Target, a bacterial stress-response A/B barrel domain-containing protein: MMKEYIFLFALLLAGHNGFAQKATLAPGAIIHQVFFWLEHPDAMEDKAALKEGLETLNGISEVEMLVLGEPASTMVREVVVSDWDVSEIMFFGSVEDQDIYQNHPLHQAFIKEYGQLWNKVVVFDICVD

Starting design, a 74-residue minibinder: MSEDEAFAEMLDRVFEASGERARRRLIRALVRRVAREGDRLVVETEDGKVYRVRASSLIPEARALLEELAREAR

Backbone model:
Amino acid sequence: MMKEYIFLFALLLAGHNGFAQKATLAPGAIIHQVFFWLEHPDAMEDKAALKEGLETLNGISEVEMLVLGEPASTMVREVVVSDWDVSEIMFFGSVEDQDIYQNHPLHQAFIKEYGQLWNKVVVFDICVD
Amino acid sequence: MSEDEAFAEMLDRVFEASGERARRRLIRALVRRVAREGDRLVVETEDGKVYRVRASSLIPEARALLEELAREAR
Repeated sequence: MMKEYIFLFALLLAGHNGFAQKATLAPGAIIHQVFFWLEHPDAMEDKAALKEGLETLNGISEVEMLVLGEPASTMVREVVVSDWDVSEIMFFGSVEDQDIYQNHPLHQAFIKEYGQLWNKVVVFDICVD
Repeated sequence: MSEDEAFAEMLDRVFEASGERARRRLIRALVRRVAREGDRLVVETEDGKVYRVRASSLIPEARALLEELAREAR
């Protein structure tokens, strides 16, 4: 019993650093939700390029999680907004971490290199209770 | 962690998180110039900051791109 616990604990420490997951939902954390409307929504290459560009933003240490998506095929309801093309959801530990992200040179390079792909963006920033 | 080490970790994360086309495009947009200095790569980013990174501290793919940029010397 005690030997197995110590062995499992040591394995978690030894392996965890290589596969550490960035995630937090503590009060004060920010959920940054972004919805993109593509300039050319029928261009499948443009959608793929935007997603690939967004994935590089995981290199910014303040981004604790990144989830990309497209409109779900859930039941159609009046309150469901589904005319966007790509979604980006990011978690930050605080407003200050999001400010660091917004001003990060990699993020600025992303906007410069990929900004022509969309014609509309809507952002919801949620502070977690 | 030093600013040089944080920059190297950021590069490795970009190379781990993304496909070759996007990471190459963004790193080229981020980096103004690269020069070799012994066992280090000296990287100036477009915002004017300069980082001195041990080449051996980078994963092979990140190192290869920076060495390519250093050969371009522009």

The site comprised two largely helical stretches of the target, E52 to S61 and H104 to Q116. In the starting design, binder helix 2 lay across both, with L26 among target T56, A109, F110, E113 and Y114, and R25 paired with target E113. Binder helix 1 reached target G59 and S61 through R13. All structures and binding effects described here were computed, not measured.

## Mutant 1: A29N and D47F

Binder A29, in helix 2, rested against target E113, while the binder's loop residue D47 grazed target P105. With A29N and D47F, predicted binding was far weaker than for the starting design, which remained the running best. No reliable bound structure emerged, and the effects of the two mutations could not be separated.

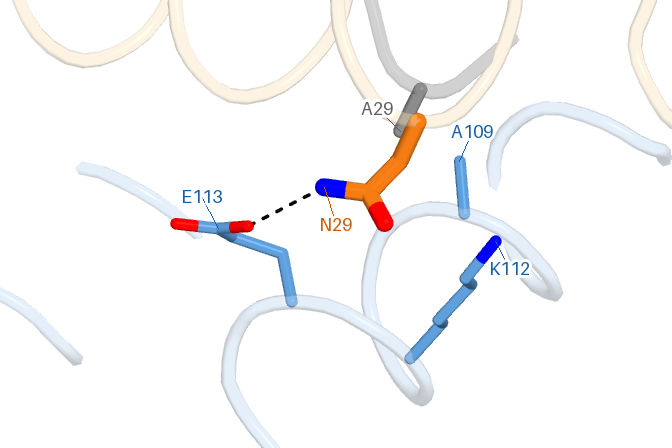
A29N beside target A109, K112 and E113, with the old side chain in gray, the new one in orange and target residues in blue. Only one of the repeated predictions is pictured each time, with dashes for its possible hydrogen bonds; the text counts only contacts that most of the models share.

## Mutant 2: R13L

R13L replaced the helix 1 arginine that lay against target G59 and S61. The calculation strongly disfavored it. Leucine still touched target G59 but no longer S61, suggesting that this edge of the site suited a longer side chain with a polar tip.

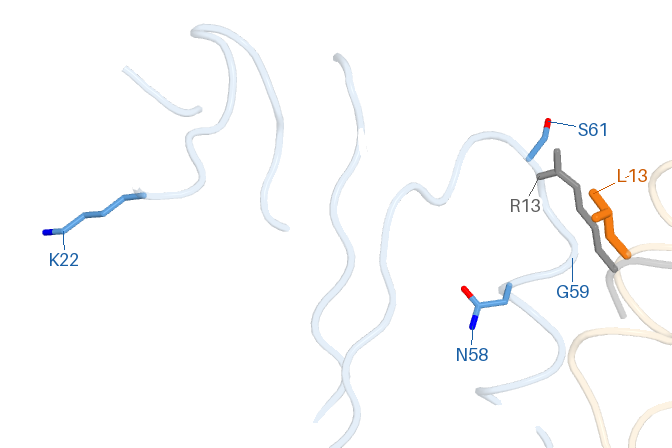
R13L near target N58, G59 and S61.

## Mutant 3: S18A and L30P

S18A changed a loop serine touching target T56, and L30P a helix 2 leucine touching target P105. This mutant was expected to be a much weaker binder, and its placement on the target was uncertain. Proline lacks the backbone hydrogen needed within a helix and may have distorted helix 2, although neither mutation was tested alone.

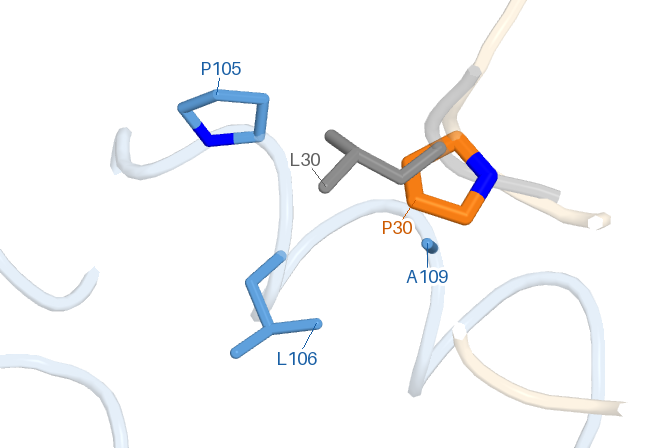
L30P, laid onto the earlier design's pose, with target P105, L106 and A109.

## Mutant 4: A17F and L26H

Binder A17, in helix 1, only brushed target E55 and N58, whereas L26 sat among target T56, A109, F110, E113 and Y114. Together, A17F and L26H were predicted to impair binding severely. The complex could not be modelled with confidence. A polar ring in a largely hydrophobic pocket was one possible cause, and extra bulk at binder position 17 another.

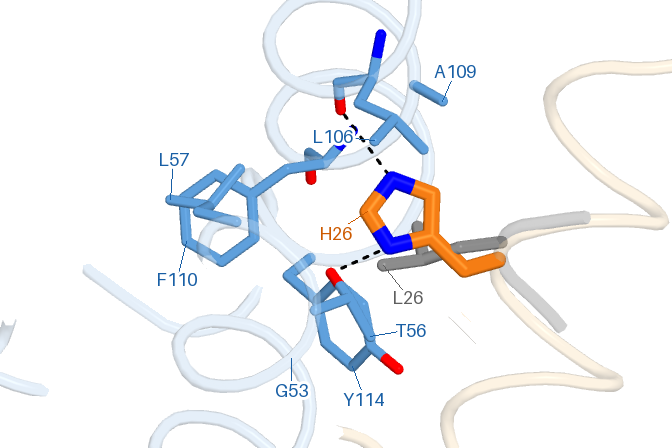
L26H in the double mutant, with target T56, L106, A109, F110 and Y114.

## Mutant 5: L26H

L26H was next made alone, replacing the leucine beside target F110 and Y114. Predicted binding was far weaker, again without a dependable bound structure. Histidine was therefore sufficient for the loss, probably because its flat, polar ring was a poor match for the space that leucine filled.

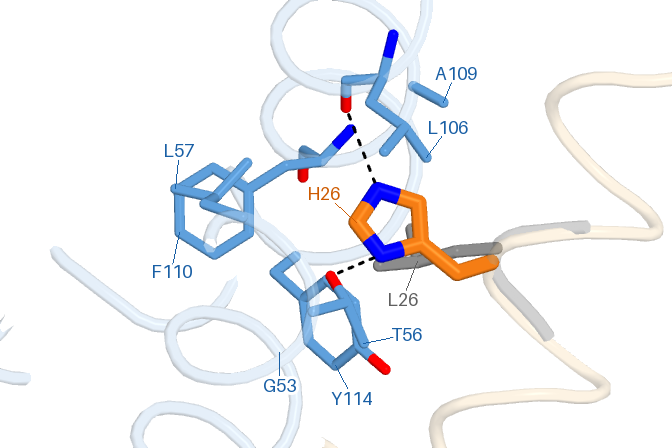
L26H alone, with target T56, L106, A109, F110 and Y114.

## Mutant 6: A29I

A29I enlarged the helix 2 alanine that touched target E113. The mutant was heavily disfavored by the calculation, which found no convincing way to seat it. A branched side chain may have crowded the close approach of helix 2 to the target, an explanation that would also fit the earlier mutant containing A29N.

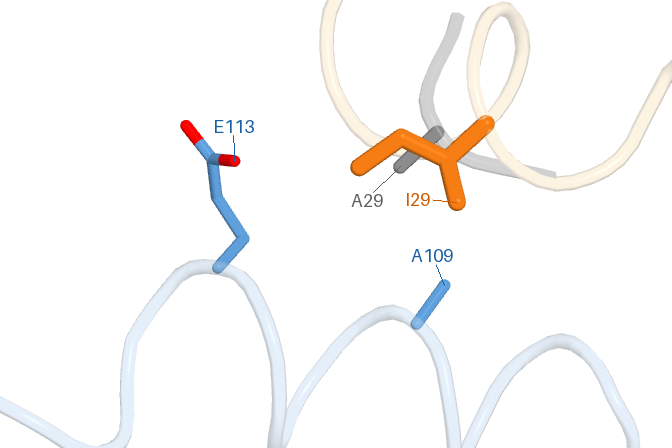
A29I next to target A109 and E113.

## Mutant 7: L26Q

L26Q put glutamine in place of the leucine surrounded by target T56, A109, F110, E113 and Y114. The expected result was a much weaker binder, with no well-defined position on the target. Since flexible glutamine fared like histidine, the likely shared cost was burying polar groups against a nonpolar surface.

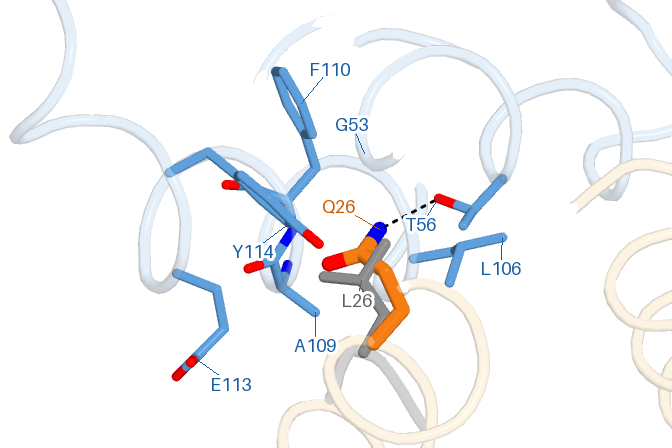
L26Q among target T56, A109, F110, E113 and Y114.

## Mutant 8: A17R and S18G

A17R and S18G altered the end of helix 1 and the following loop, where alanine had skimmed target E55 and N58 and serine had touched target T56. Predicted binding was far stronger, and this mutant became the running best.

Binder R17 lay against target N58, while G18 made only light contact with target E55 and T56. Elsewhere, the binder's G19 backbone gained a hydrogen bond to target T56, M10 met target H104, and L30 met target L106. Arginine's reach and glycine's flexibility may have let the binder settle closer, but neither mutation could be credited alone.

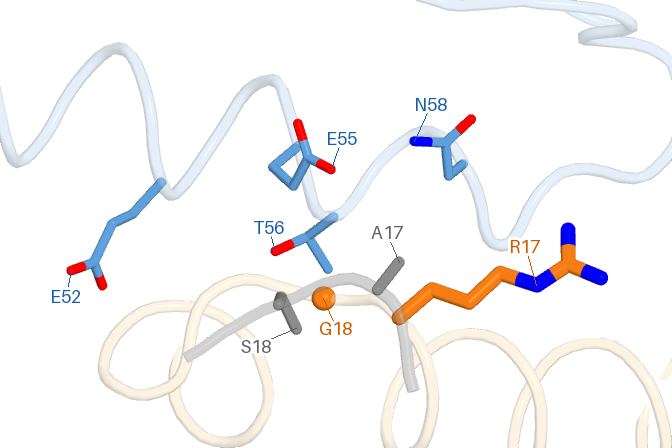
A17R and S18G with target E52, E55, T56 and N58.

## Mutant 9: V14T

V14T replaced a helix 1 valine in contact with target T56. Predicted binding was essentially unchanged, so the running best kept valine. The similarly shaped threonine preserved that contact. Binder M10 gained contact with target L106, R17 with target E55, and R13 hydrogen-bonded to the target's N58 backbone. These gains were perhaps offset by loss of the hydrogen bond from binder G19 to target T56.

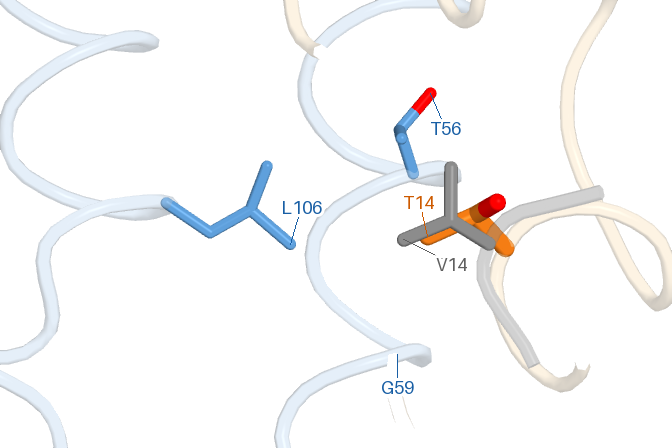
V14T near target T56, G59 and L106.

## Mutant 10: T45V and I59P

Neither binder T45, in strand 2, nor binder I59, in a loop, had consistently touched the target. The combination of T45V and I59P was predicted to improve binding and became the running best.

V45 now met target P105, while P59 had no lasting target contact. Binder M10 lost its steady contact with target H104, and R21 its salt bridge with target E52. Exchanging a hydroxyl for a methyl plausibly suited the target's nonpolar proline ring, though stiffening of the binder loop by P59 could also have contributed.

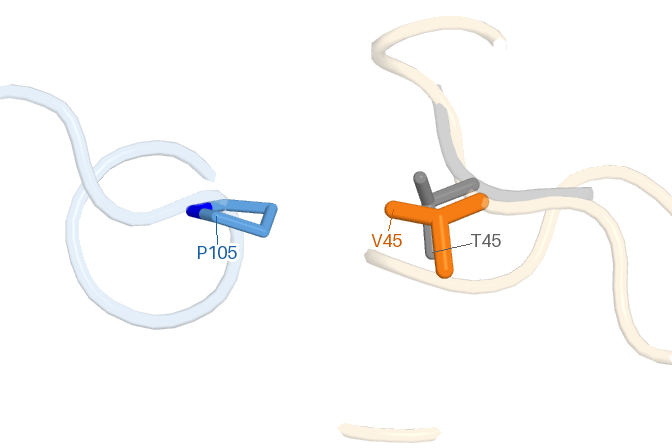
T45V beside target P105.

## Mutant 11: L26F and D47L

L26F changed the leucine lying among target T56, A109, F110, E113 and Y114, and D47L the loop aspartate at the fringe of target P105. The calculation disfavored the pair by a wide margin.

F26 touched only target T56 and L106, while L47 met target P105 and Q108. Despite some new contacts elsewhere, backbone hydrogen bonds to target T56 and E52 disappeared. Phenylalanine may have been too bulky for the pocket, so hydrophobicity alone was perhaps insufficient, although D47L could have shared the blame.

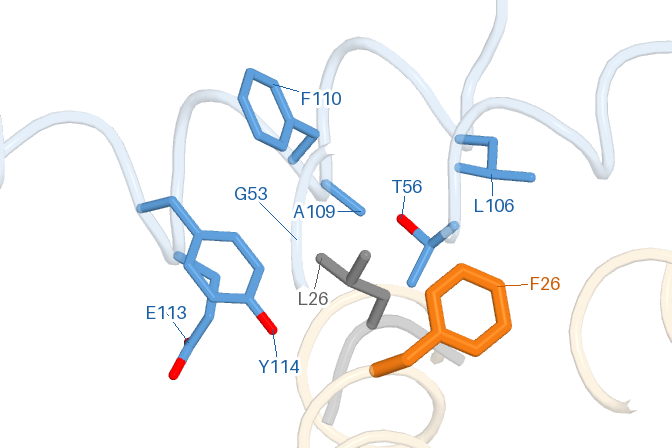
L26F with target T56, L106, A109, F110 and Y114.

## Mutant 12: M10K and R13T

In helix 1, binder M10 lay loosely against target G59, H104 and L106, and R13 contacted target G59 and S61. M10K with R13T made predicted binding much weaker and left the bound arrangement unresolved. A charge beside target L106 and a shorter reach toward target S61 were both plausible causes.

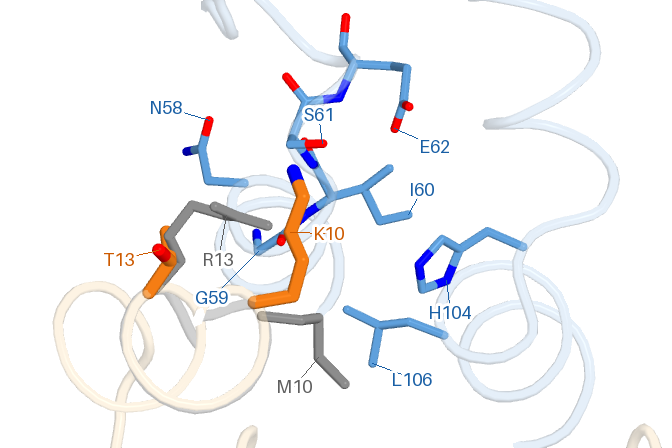
M10K and R13T, laid onto the earlier design's pose, with target G59, S61, H104 and L106.

## Mutant 13: M10F

M10F replaced the same methionine, with its light contacts to target G59, H104 and L106. This mutant was favored by the calculation and was carried forward as the running best. Phenylalanine made firm contact with all three residues, probably because its broad, rigid ring covered the patch better than a flexible chain. Binder R17 also gained a hydrogen bond to the target's N58 backbone, while V14 lost contact with target T56.

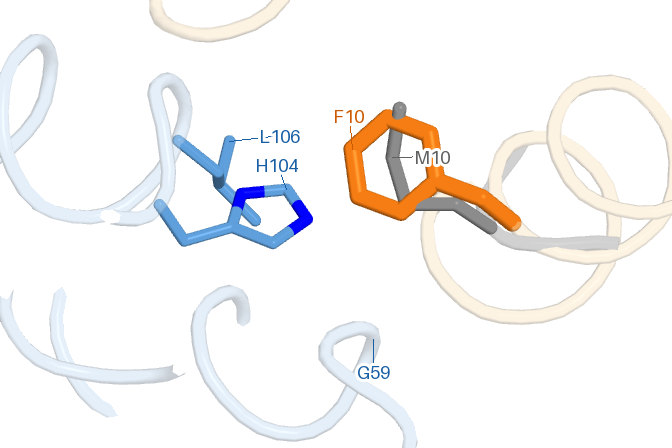
M10F with target G59, H104 and L106.

## Mutant 14: F10N and R23M

F10N replaced the ring against target G59, H104 and L106, and R23M a helix 2 arginine that scarcely reached target T56. A far weaker binder was expected, and no trustworthy complex was obtained. Loss of nonpolar surface at binder position 10 seemed the likelier reason, but it was not isolated.

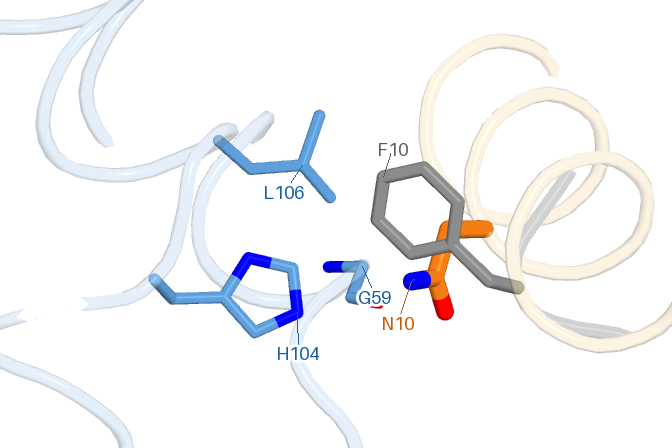
F10N with target G59, H104 and L106.

## Mutant 15: A22G and E46A

Binder A22, in helix 2, touched target E52, whereas the binder's loop residue E46 had no regular partner on the target. A22G and E46A left predicted binding about the same and were not kept. G22 only skimmed target E52, T56 and Y114. Backbone hydrogen bonds from binder G19 and R21 were lost, but R23 formed one with target T56 and L26 reached target G53, which may have compensated.

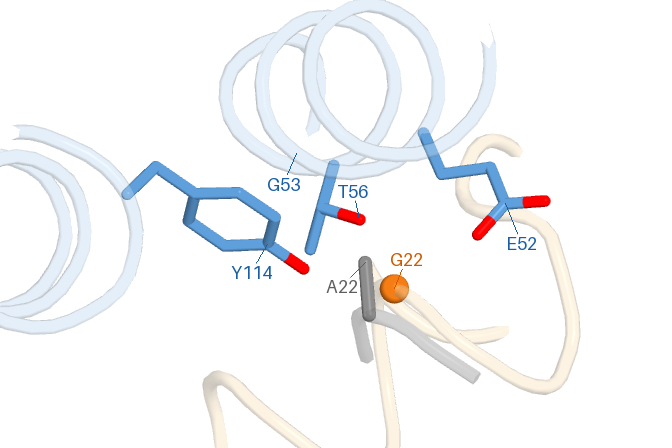
A22G near target E52, G53, T56 and Y114.

## Mutant 16: R25M and L30F

Binder R25 lay against target E113 and Y114, forming both a salt bridge with E113 and a hydrogen bond to its backbone. Further along helix 2, L30 touched target P105 and L106. R25M with L30F was predicted to impair binding greatly.

M25 kept both neighbors but neither polar interaction. F30 added target H104 and binder F10 added target I60, yet hydrogen bonds to target E52, T56 and N58 were lost. The extra packing apparently could not replace the polar contacts.

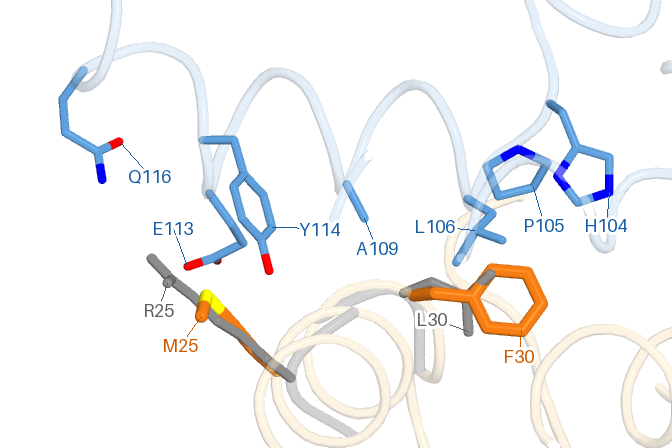
R25M and L30F with target H104, P105, L106, E113 and Y114.

## Mutant 17: R25M

R25M alone replaced the arginine that paired with target E113 and touched Y114. Predicted binding was far weaker than for the running best. Methionine still touched both residues, but the salt bridge and hydrogen bond were gone, as were hydrogen bonds to target N58 and T56. This pointed to arginine's charged tip as the important feature and left the effect of L30F unknown.

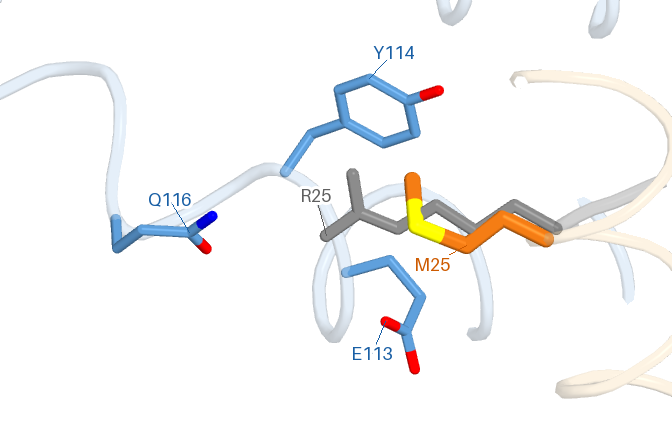
R25M beside target E113, Y114 and Q116.

## Mutant 18: F10I and L30I

F10I changed the ring contacting target G59, H104 and L106, and L30I the leucine contacting target P105 and L106. The mutant was strongly disfavored by the calculation and could not be placed reliably. Both positions stayed hydrophobic, so shape was the probable issue: isoleucine branches close to the backbone and may have fitted poorly at either one.

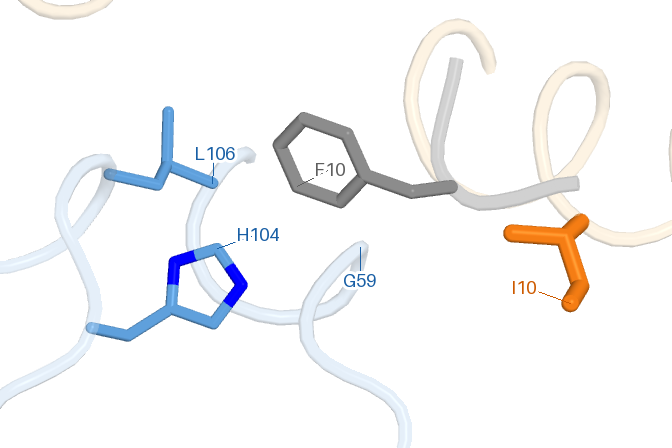
F10I, laid onto the earlier design's pose, with target G59, H104 and L106.

## The resulting design

The overall best was mutant 13, which carried M10F, A17R, S18G, T45V and I59P. Its interface was modelled with confidence, and its predicted binding was far stronger than that of the starting design.

Final sequence: MSEDEAFAEFLDRVFERGGERARRRLIRALVRRVAREGDRLVVEVEDGKVYRVRASSLPPEARALLEELAREAR

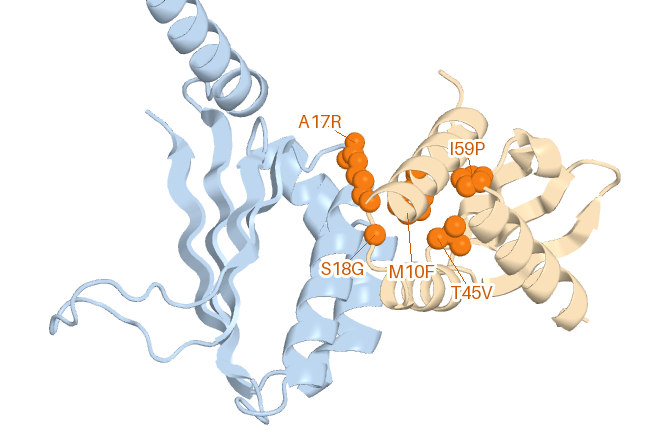
The final complex, with the target in pale blue, the binder in pale orange and side chains that differ from the start as orange spheres.

## What the target wanted from a binder

The predictions favored a closely fitted hydrophobic center: leucine at binder position 26 against target A109, F110 and Y114, and phenylalanine at position 10 over target G59, H104 and L106. Binder L30 and V45 covered target P105, though their individual contributions were not established.

Around that center, they favored arginine at binder position 25 for target E113, arginine at 13 for target G59 and S61, and a small alanine at 29. Binder R17 and G18 were favored as a pair, alongside target N58 and T56. The modest changes tried at binder positions 14, 22 and 46 made little predicted difference.

The clearest changes to avoid were polar residues at binder position 26, added bulk at 29, and nonpolar replacements for the arginines at 13 and 25. Evidence from double mutants also argued against phenylalanine at 26, proline within helix 2, and lysine, asparagine or isoleucine at 10.